Substitutions in a minibinder against an AraC effector-binding domain

The target was an AraC effector-binding domain-containing protein from the Terrabacteria group.

Target sequence: MSSQPIEIVELAPQRAVTIRRTVPQTDLGAFFMEIFPKLRGAIRAQGATPAGPRFARYYNGDPAAFDTEAGIPFTGSFMLTGDEIRVSKLPAGRAAKTVHVGPYHTLTEEYRRIEKWLAEEGHRPGEGPWESYLDDETKTPEKHLRTEVYWPIR

Starting binder sequence: DDLSDEEQDARDAALLARLRRQYEQVKEYLAENPNGPDARPLAAALFLTARRIRQVEERMRRRRRRRQ

Here is the predicted structure of the unmutated complex.
């Protein structure tokens, strides 16, 4: 799979509608399959506008209880309705960024590459790396799937 | 943390055993299901679990060095 350069980028704040849950590894797929349609529907129901690709953000490494966040960036007004949906922000500031091109199962190597690169460049990794899905996997051959990977730096 | 070094070592050893088991389960599942609907979060989970294993291993190594 092709590897894109890793860059330090300065991110502007970006609001997103999100749901964050603690889920065991066995439930991760079901979680995202449930939540992304719910978030998409909520944006539409309130007349807000999607402002970027859906994303998954990870806050720990415990497979019995992954602290996991699904989100969709948006612009416009959004009123909380007392359900699980929150208005959150993807971090502003410095992050390491790269684009992974290829099947999703090869993303493990991408995260390791970024981790090693951060250490080699003398950057301290922050919490909560996330991945943004640029393509519709139902319409895009797996070898062409693009996934942006971001890792905040301290 | 009020635990003794021996209690912390035992706790970390138990944690490593669990993490390693779960890592291998995800690795095997992902190899058999490389393009399923859960492949993306499982690829991330595989990395995050491996990183956690390395962190616990390093914590145990630092504790042993202090005692020497």
């Amino acid at each position: 799979m092709s590897s894109q350069p890793i860059e330090i980028v300065e991110l502007a704040p970006q609001r997103a509608v999100t749901i964050r849950r603690t889920v065991p590894q066995t439930d991760l797929g079901a979680f995202f399959m449930e939540i992304f349609p719910k978030l998409r529907g909520a944006i539409r129901a309130q007349g807000a506008t999607p402002a970027g690709p859906r994303f998954a953000r990870y806050y720990n490494g415990d497979p019995a209880a992954f602290d996991t966040e699904a989100g969709i960036p948006f612009t416009g007004s959004f009123m909380l309705t007392g359900d699980e949906i929150r208005v959150s922000k993807l971090p502003a500031g410095r992050a390491a960024k790269t684009v992974h091109v290829g099947p999703y199962h090869t993303l493990t190597e991408e995260y390791r590459r970024i981790e090693k690169w951060l250490a080699e460049e003398g950057h301290r990794p922050g919490e909560g790396p996330w991945e943004s899905y640029l393509d519709d996997e139902t319409k895009t051959p797996e070898k062409h799937l693009r996934t942006e990977v971001y890792w905040p730096i301290r | 943390d009020d635990l003794s070094d021996e209690e912390q070592d035992a706790r970390d050893a138990a944690l490593l055993a669990r993490l390693r088991r779960q890592y291998e389960q995800v690795k095997e599942y992902l190899a058999e299901n490389p393009n399923g609907p859960d492949a993306r979060p499982l690829a991330a989970a595989l990395f995050l679990t491996a990183r956690r294993i390395r962190q616990v291993e390093e914590r145990m190594r630092r504790r042993r060095r202090r005692r020497q």

All structures and binding outcomes described here were predicted by computation, not measured.

1. Upon substitution of p.Ala39Val and p.Leu48Asn in the binder's second helix, the complex was predicted to form far less readily. Ala39 had only grazed target Tyr104 and His105, whereas Leu48 had packed against target Tyr58. The variant could not be placed reliably. A polar amide may have suited that aromatic surface poorly, but the added bulk of valine could also have contributed.

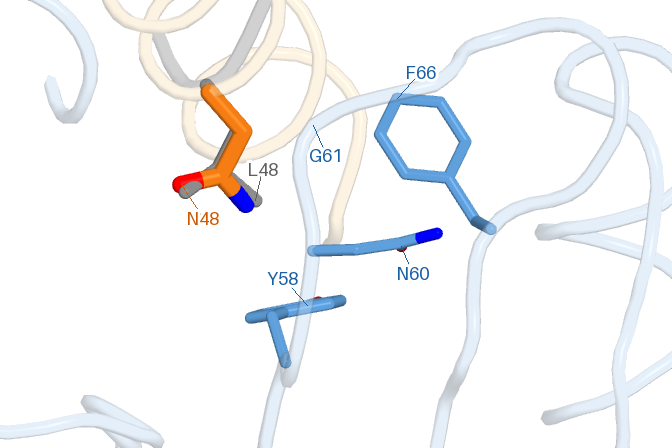
Position 48 in p.Leu48Asn, overlaid on the earlier pose near target Tyr58 and Phe66, with the old side chain gray, the new one orange and target residues blue. These views use one predicted model apiece and draw its polar contacts as dashes; the text counts only contacts that most of the models share.

2. p.Val26Ile with p.Ala44Ser: predicted binding deteriorated sharply versus the running best, still the starting design. Val26, in the first helix, had rested on target Gln25, and Ala44, in the second, on target Tyr58 and Tyr111. No dependable pose emerged. Burying a hydroxyl against those rings may have been costly, although the larger isoleucine could not be excluded.

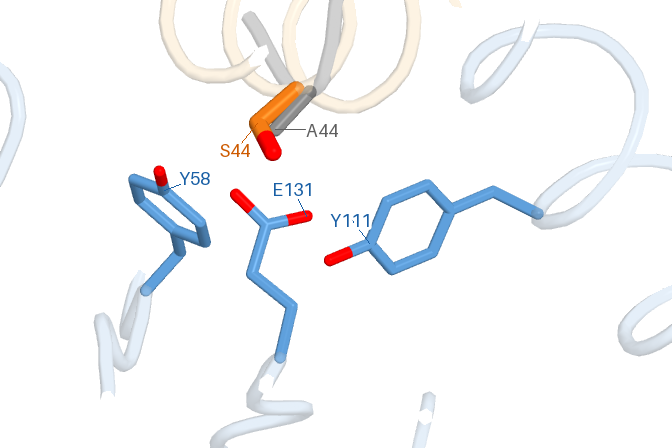
p.Ala44Ser overlaid on the earlier pose, with target Tyr58, Tyr111 and Glu131.

3. When p.Asn35Ser and p.Arg40Pro were introduced, predicted binding improved. In the loop between the helices, Ser35 gained a hydrogen bond to target Glu142, which asparagine had merely brushed. Pro40 kept the packing on target Tyr104 and Tyr133, giving up a salt bridge to target Glu137 but also removing a positive charge near target Arg54. Relief of repulsion and the new hydrogen bond were both plausible causes. The pair was carried forward.

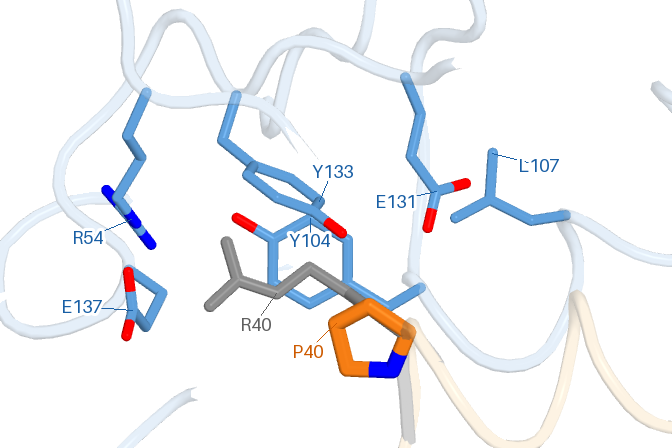
p.Arg40Pro among target Arg54, Tyr104, Tyr133 and Glu137.

4. The next variant carried p.Pro41Glu; its predicted binding was greatly diminished. Pro41, early in the second helix, had packed on target Leu28 and Phe32. The binder now took a different pose, in which Glu41 formed a salt bridge with target Arg124 and lay against target Pro125. The original hydrophobic patch apparently could not accommodate a carboxylate.

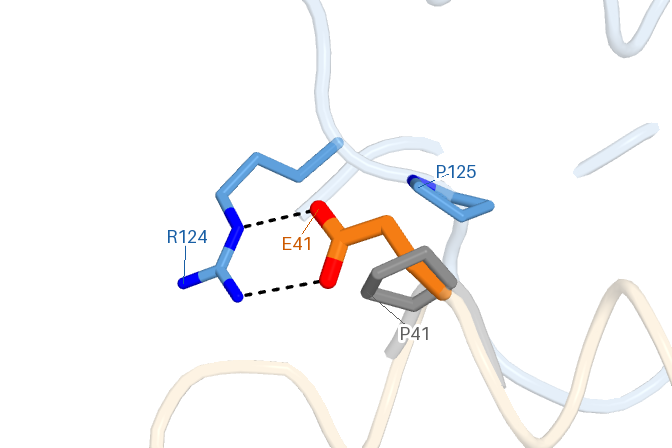
p.Pro41Glu beside target Arg124 and Pro125, with the old binder overlaid on the new pose.

5. Modeled next were p.Arg18Leu and p.Asp38Glu, which appeared to impair binding severely. Arg18, in the first helix, had formed a salt bridge with target Asp62, whereas leucine found no stable partner. Residue 38 only skimmed target Gly29 in either form. The lost charge pair was the likelier cause, though it was not isolated.

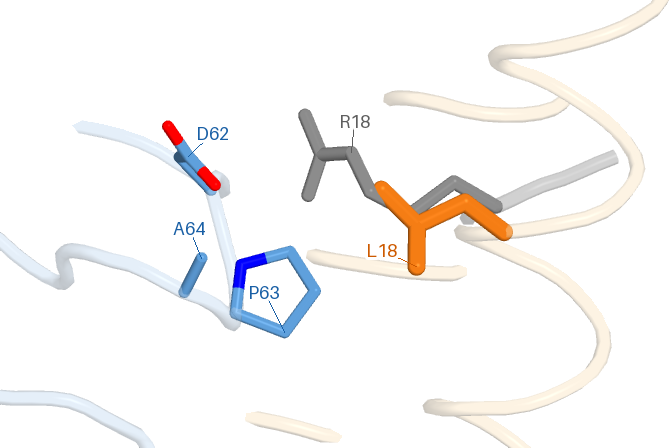
p.Arg18Leu near target Asp62, Pro63 and Ala64.

6. p.Gln22Leu greatly weakened predicted binding. Like glutamine, leucine packed from the first helix onto target Pro63, while farther away binder Phe47 lost contact with target Thr108. These small differences did not explain so large a decline.

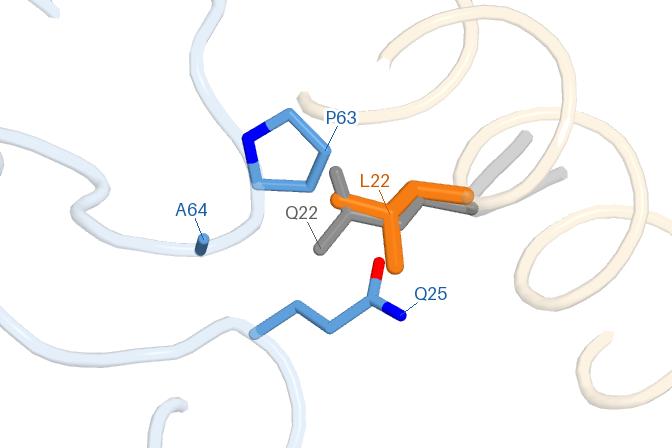
p.Gln22Leu with target Gln25, Pro63 and Ala64.

7. Upon substitution of p.Asp38Asn and p.Phe47Leu, the modeled complex formed much less readily. Asp38 had hardly touched target Gly29, but Phe47, in the middle of the second helix, had nestled among target Thr108, Tyr111, Arg112, Glu115 and Trp151. The variant had no trustworthy pose. Leucine probably filled the pocket less well than a flat ring, although the loss of charge at position 38 may also have mattered.

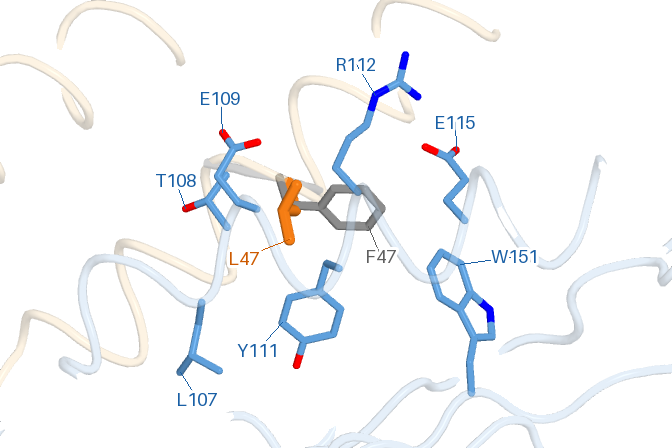
p.Phe47Leu overlaid on the earlier pose, among target Thr108, Tyr111, Arg112, Glu115 and Trp151.

8. p.Pro40Arg with p.Arg51Tyr: computed binding fell far below that of the running best. Pro40 had packed on target Tyr104 and Tyr133. Arg51, later in the same helix, had paired with target Glu115 and lain against target Trp151. The pose became uncertain, perhaps because the variant both restored a positive charge near target Arg54 and removed a salt bridge.

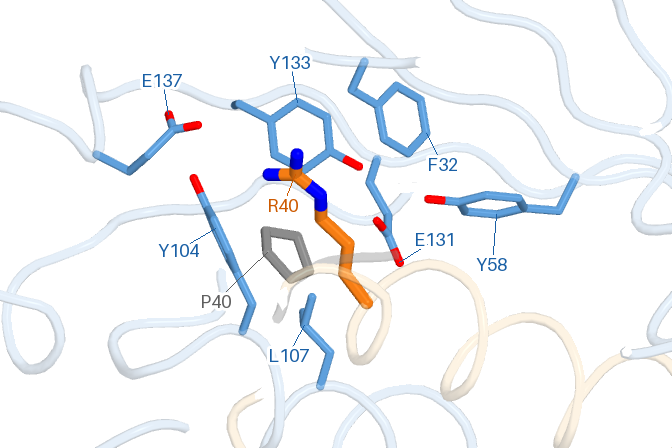
p.Pro40Arg with target Tyr104, Glu131, Tyr133 and Glu137.

9. When p.Leu48Tyr was introduced into the running best, predicted binding was greatly weakened. Tyrosine kept leucine's packing on target Tyr58 and Phe66, reached target Asn60 and Gly61, and hydrogen-bonded to the Tyr58 backbone. Other contacts rearranged: binder Ala39 settled on target Tyr104, but binder Arg18 lost its salt bridge and binder Ala44 left target Tyr111. The larger ring seemed to gain local contacts at the expense of the overall fit.

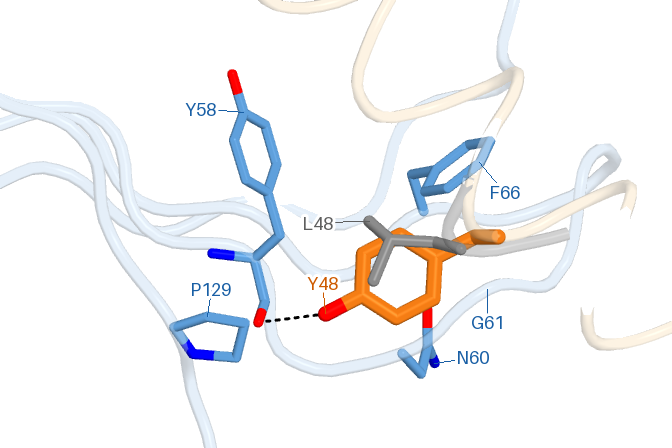
p.Leu48Tyr with target Tyr58, Asn60, Gly61 and Phe66.

10. In the variant bearing p.Phe47Tyr, predicted binding was sharply diminished. The ring kept all its packing partners, and its hydroxyl added a hydrogen bond to target Glu115. The contacts offered no clear explanation, although a hydroxyl can cost more to strip of water than it recovers by bonding.

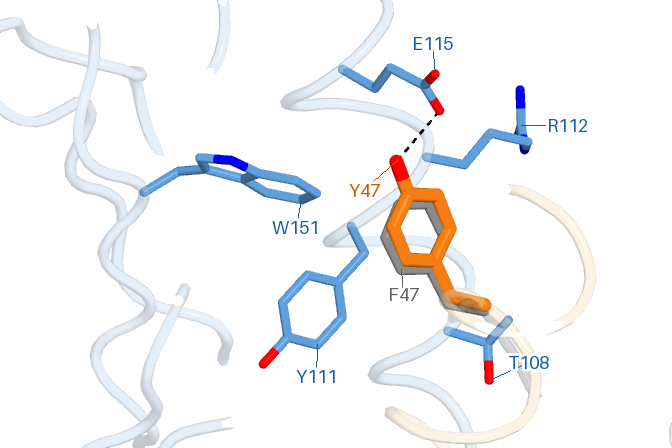
p.Phe47Tyr among target Tyr111, Arg112, Glu115 and Trp151.

11. The model next included p.Leu42Phe and p.Arg52Ala, both in the second helix, and they appeared to impair binding greatly. Leu42 had grazed target Gln25 and Leu28, and phenylalanine grazed only Gln25. Ala52 scarcely reached target Gly61, on which arginine had packed. Binder Ala39 gained target Tyr104, but binder Leu48 lost target Phe66. Support along the target's Gly61 loop may have been reduced, though neither substitution was tested alone.

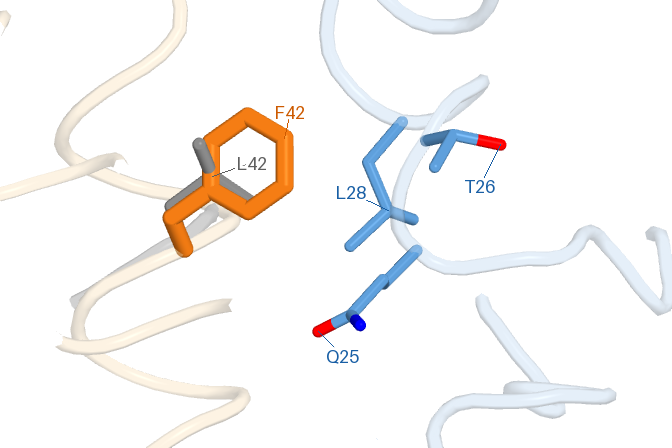
p.Leu42Phe near target Gln25, Thr26 and Leu28.

12. p.Leu19Gly with p.Leu48Ile severely weakened predicted binding. Leu19 had packed on target Pro63, and Leu48 on target Tyr58 and Phe66; the variant could not be positioned with confidence. Glycine removes a side chain and tends to destabilize helices, while isoleucine branches closer to the backbone than leucine. Either could have spoiled the fit.

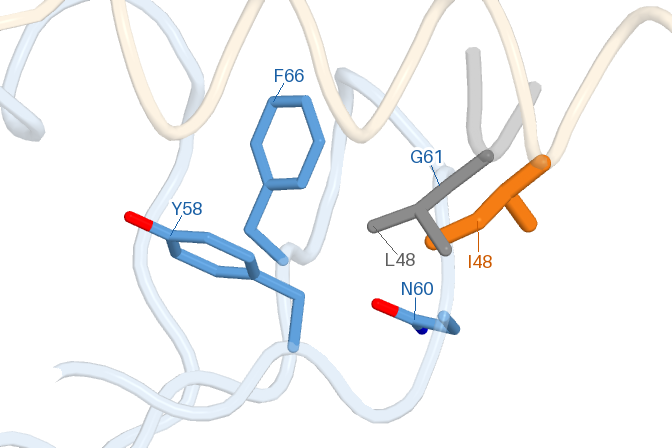
p.Leu48Ile overlaid on the earlier pose, with target Tyr58, Asn60, Gly61 and Phe66.

13. Upon substitution of p.Pro40Lys and p.Arg51Tyr, the complex was again predicted to form far less readily. No reliable pose remained to replace the packing of Pro40 on the target tyrosines or the salt bridge from Arg51 to target Glu115. Lysine thus fared like arginine in variant 8, but the shared Tyr51 prevented a separate verdict on position 40.

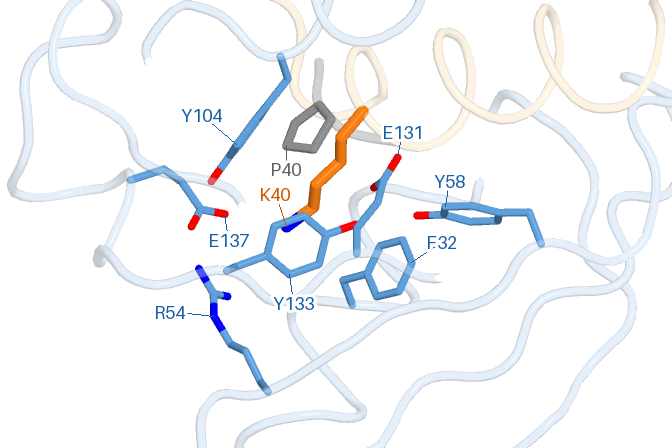
p.Pro40Lys with target Arg54, Tyr104, Tyr133 and Glu137.

14. p.Tyr29Arg: predicted binding improved over the running best. Tyr29, in the first helix, had made no lasting target contact, and arginine only lightly touched target Gln25 and Thr26. A flexible, charged side chain may have suited this polar edge, but such faint contacts did not establish the cause. The substitution was retained.

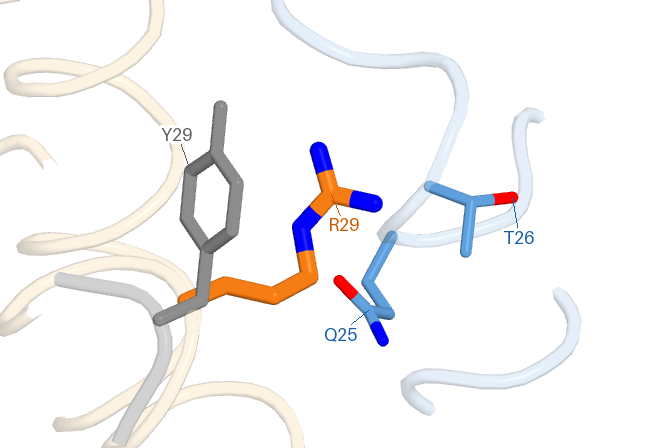
p.Tyr29Arg beside target Gln25 and Thr26.

15. When p.Arg51Tyr was introduced alone into the running best, predicted binding was weakened. Tyrosine packed on target Glu115 and Trp151 but could not form the salt bridge. The first helix also shifted its contacts: binder Arg18 lost target Asp62, and binder Val26 moved from target Gln25 to Pro63. Position 51 evidently benefited from charge as well as packing, which may partly explain variants 8 and 13.

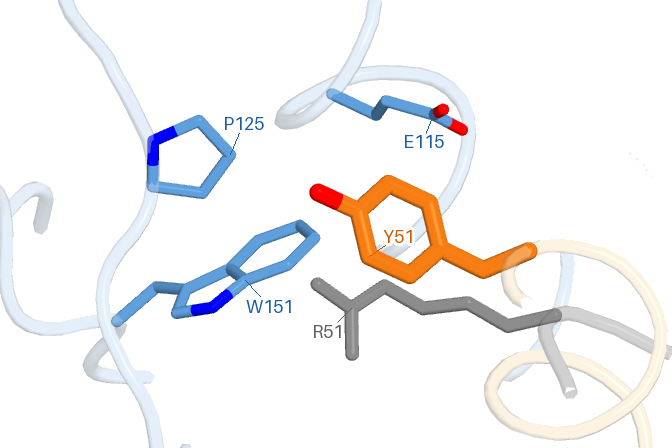
p.Arg51Tyr with target Glu115, Pro125 and Trp151.

16. The next variant combined p.Gln22Glu and p.Leu46Glu; its predicted binding was enhanced. Glu22 kept the packing on target Pro63, extended it to target Ala64 and added hydrogen bonding to target Gln25. In the second helix, Glu46 preserved leucine's packing on target Thr108 while gaining a hydrogen bond to it and a salt bridge to target Arg112. The unfavorable approach of binder Arg54 to Arg112 also disappeared. Both carboxylates seemed well matched to their neighbors, so neither could take sole credit. Both were carried forward.

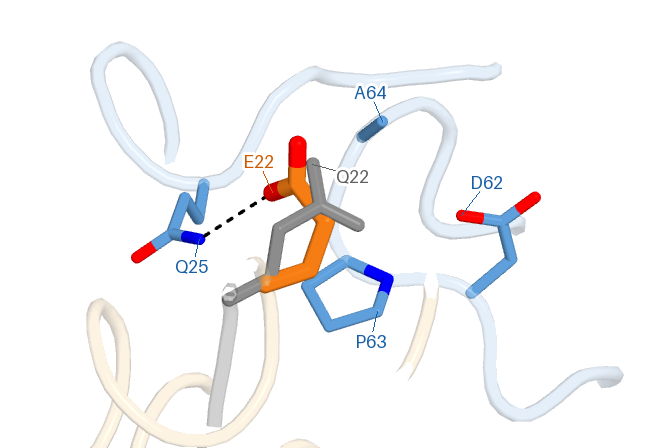
p.Gln22Glu with target Gln25, Asp62, Pro63 and Ala64.

17. Modeled in this case were p.Glu22Arg and p.Pro37Arg, which appeared to impair binding. Arg22 kept its packing and gained a salt bridge to target Asp62, but no longer hydrogen-bonded to target Gln25; neither did binder Val26 or Arg29. In the loop, Arg37 packed on target Met33 as proline had. The new salt bridge may not have repaid the lost hydrogen bonds, or the loop may have needed proline's rigidity.

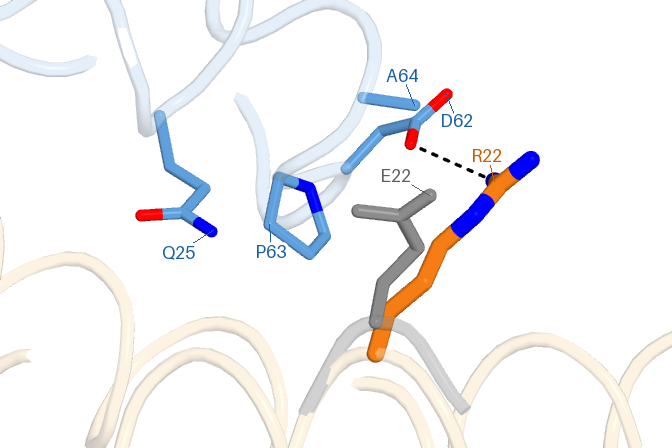
p.Glu22Arg with target Gln25, Asp62, Pro63 and Ala64.

18. p.Leu48Gln weakened predicted binding. Glutamine still touched target Phe66 but lost target Tyr58, and binder Thr49 lost its hydrogen bond to the backbone of target Gly61. Together with the asparagine, tyrosine and isoleucine variants, this suggested that the site favored both the nonpolar character and the shape of leucine.

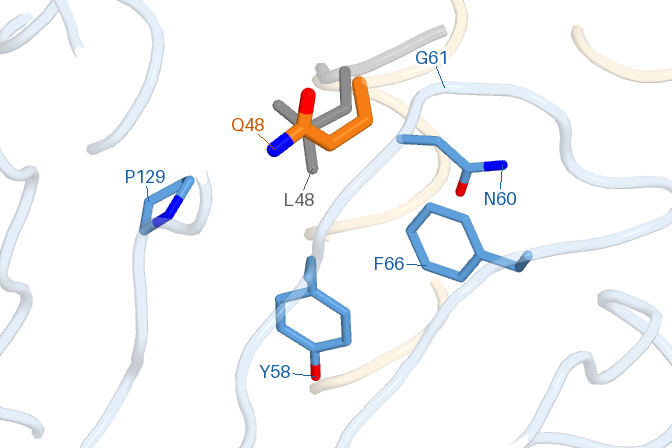
p.Leu48Gln with target Tyr58, Asn60, Gly61 and Phe66.

The best design overall was variant 16, carrying p.Gln22Glu, p.Tyr29Arg, p.Asn35Ser, p.Arg40Pro and p.Leu46Glu. It was predicted to bind far better than the starting design, with a confidently modeled interface.

Final binder sequence: DDLSDEEQDARDAALLARLRREYEQVKERLAENPSGPDAPPLAAAEFLTARRIRQVEERMRRRRRRRQ

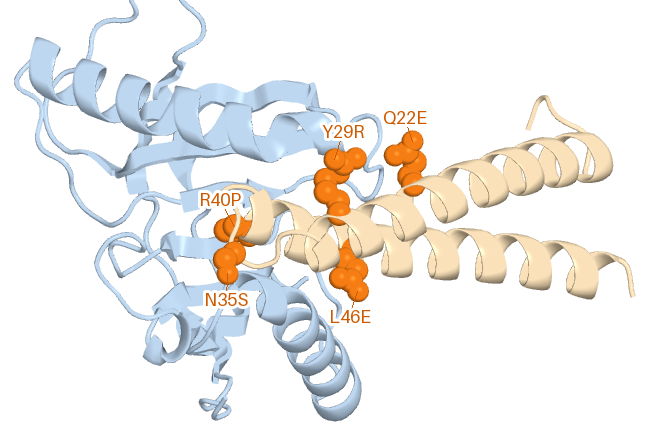
The final complex, with the target pale blue, the binder pale orange and side chains that differ from the start as orange spheres.

The predictions favored a closely fitted, nonpolar face on the binder's second helix: Pro41 against target Leu28 and Phe32, Phe47 beside target Tyr111 and Trp151, and Leu48 on target Tyr58 and Phe66. Small Ala44 and compact Pro40 also lay against target tyrosines, although the evidence for them came from paired substitutions.

Around this core, the predictions favored complementary polar groups. Binder Arg51 paired with target Glu115, Arg18 with target Asp62, and Glu46 with target Arg112. Binder Glu22 and Arg29 hydrogen-bonded to target Gln25, and binder Ser35 to target Glu142. Of these, only Arg29 and Arg51 were supported by single-substitution comparisons.

The models disfavored charge at binder position 41, polar or bulkier residues at 48, an added hydroxyl at 47, leucine at 22, and loss of the positive charge at 51. An extra hydrogen bond or salt bridge was not enough in itself: the favored substitutions added polar contacts at the rim while leaving the core packing largely intact.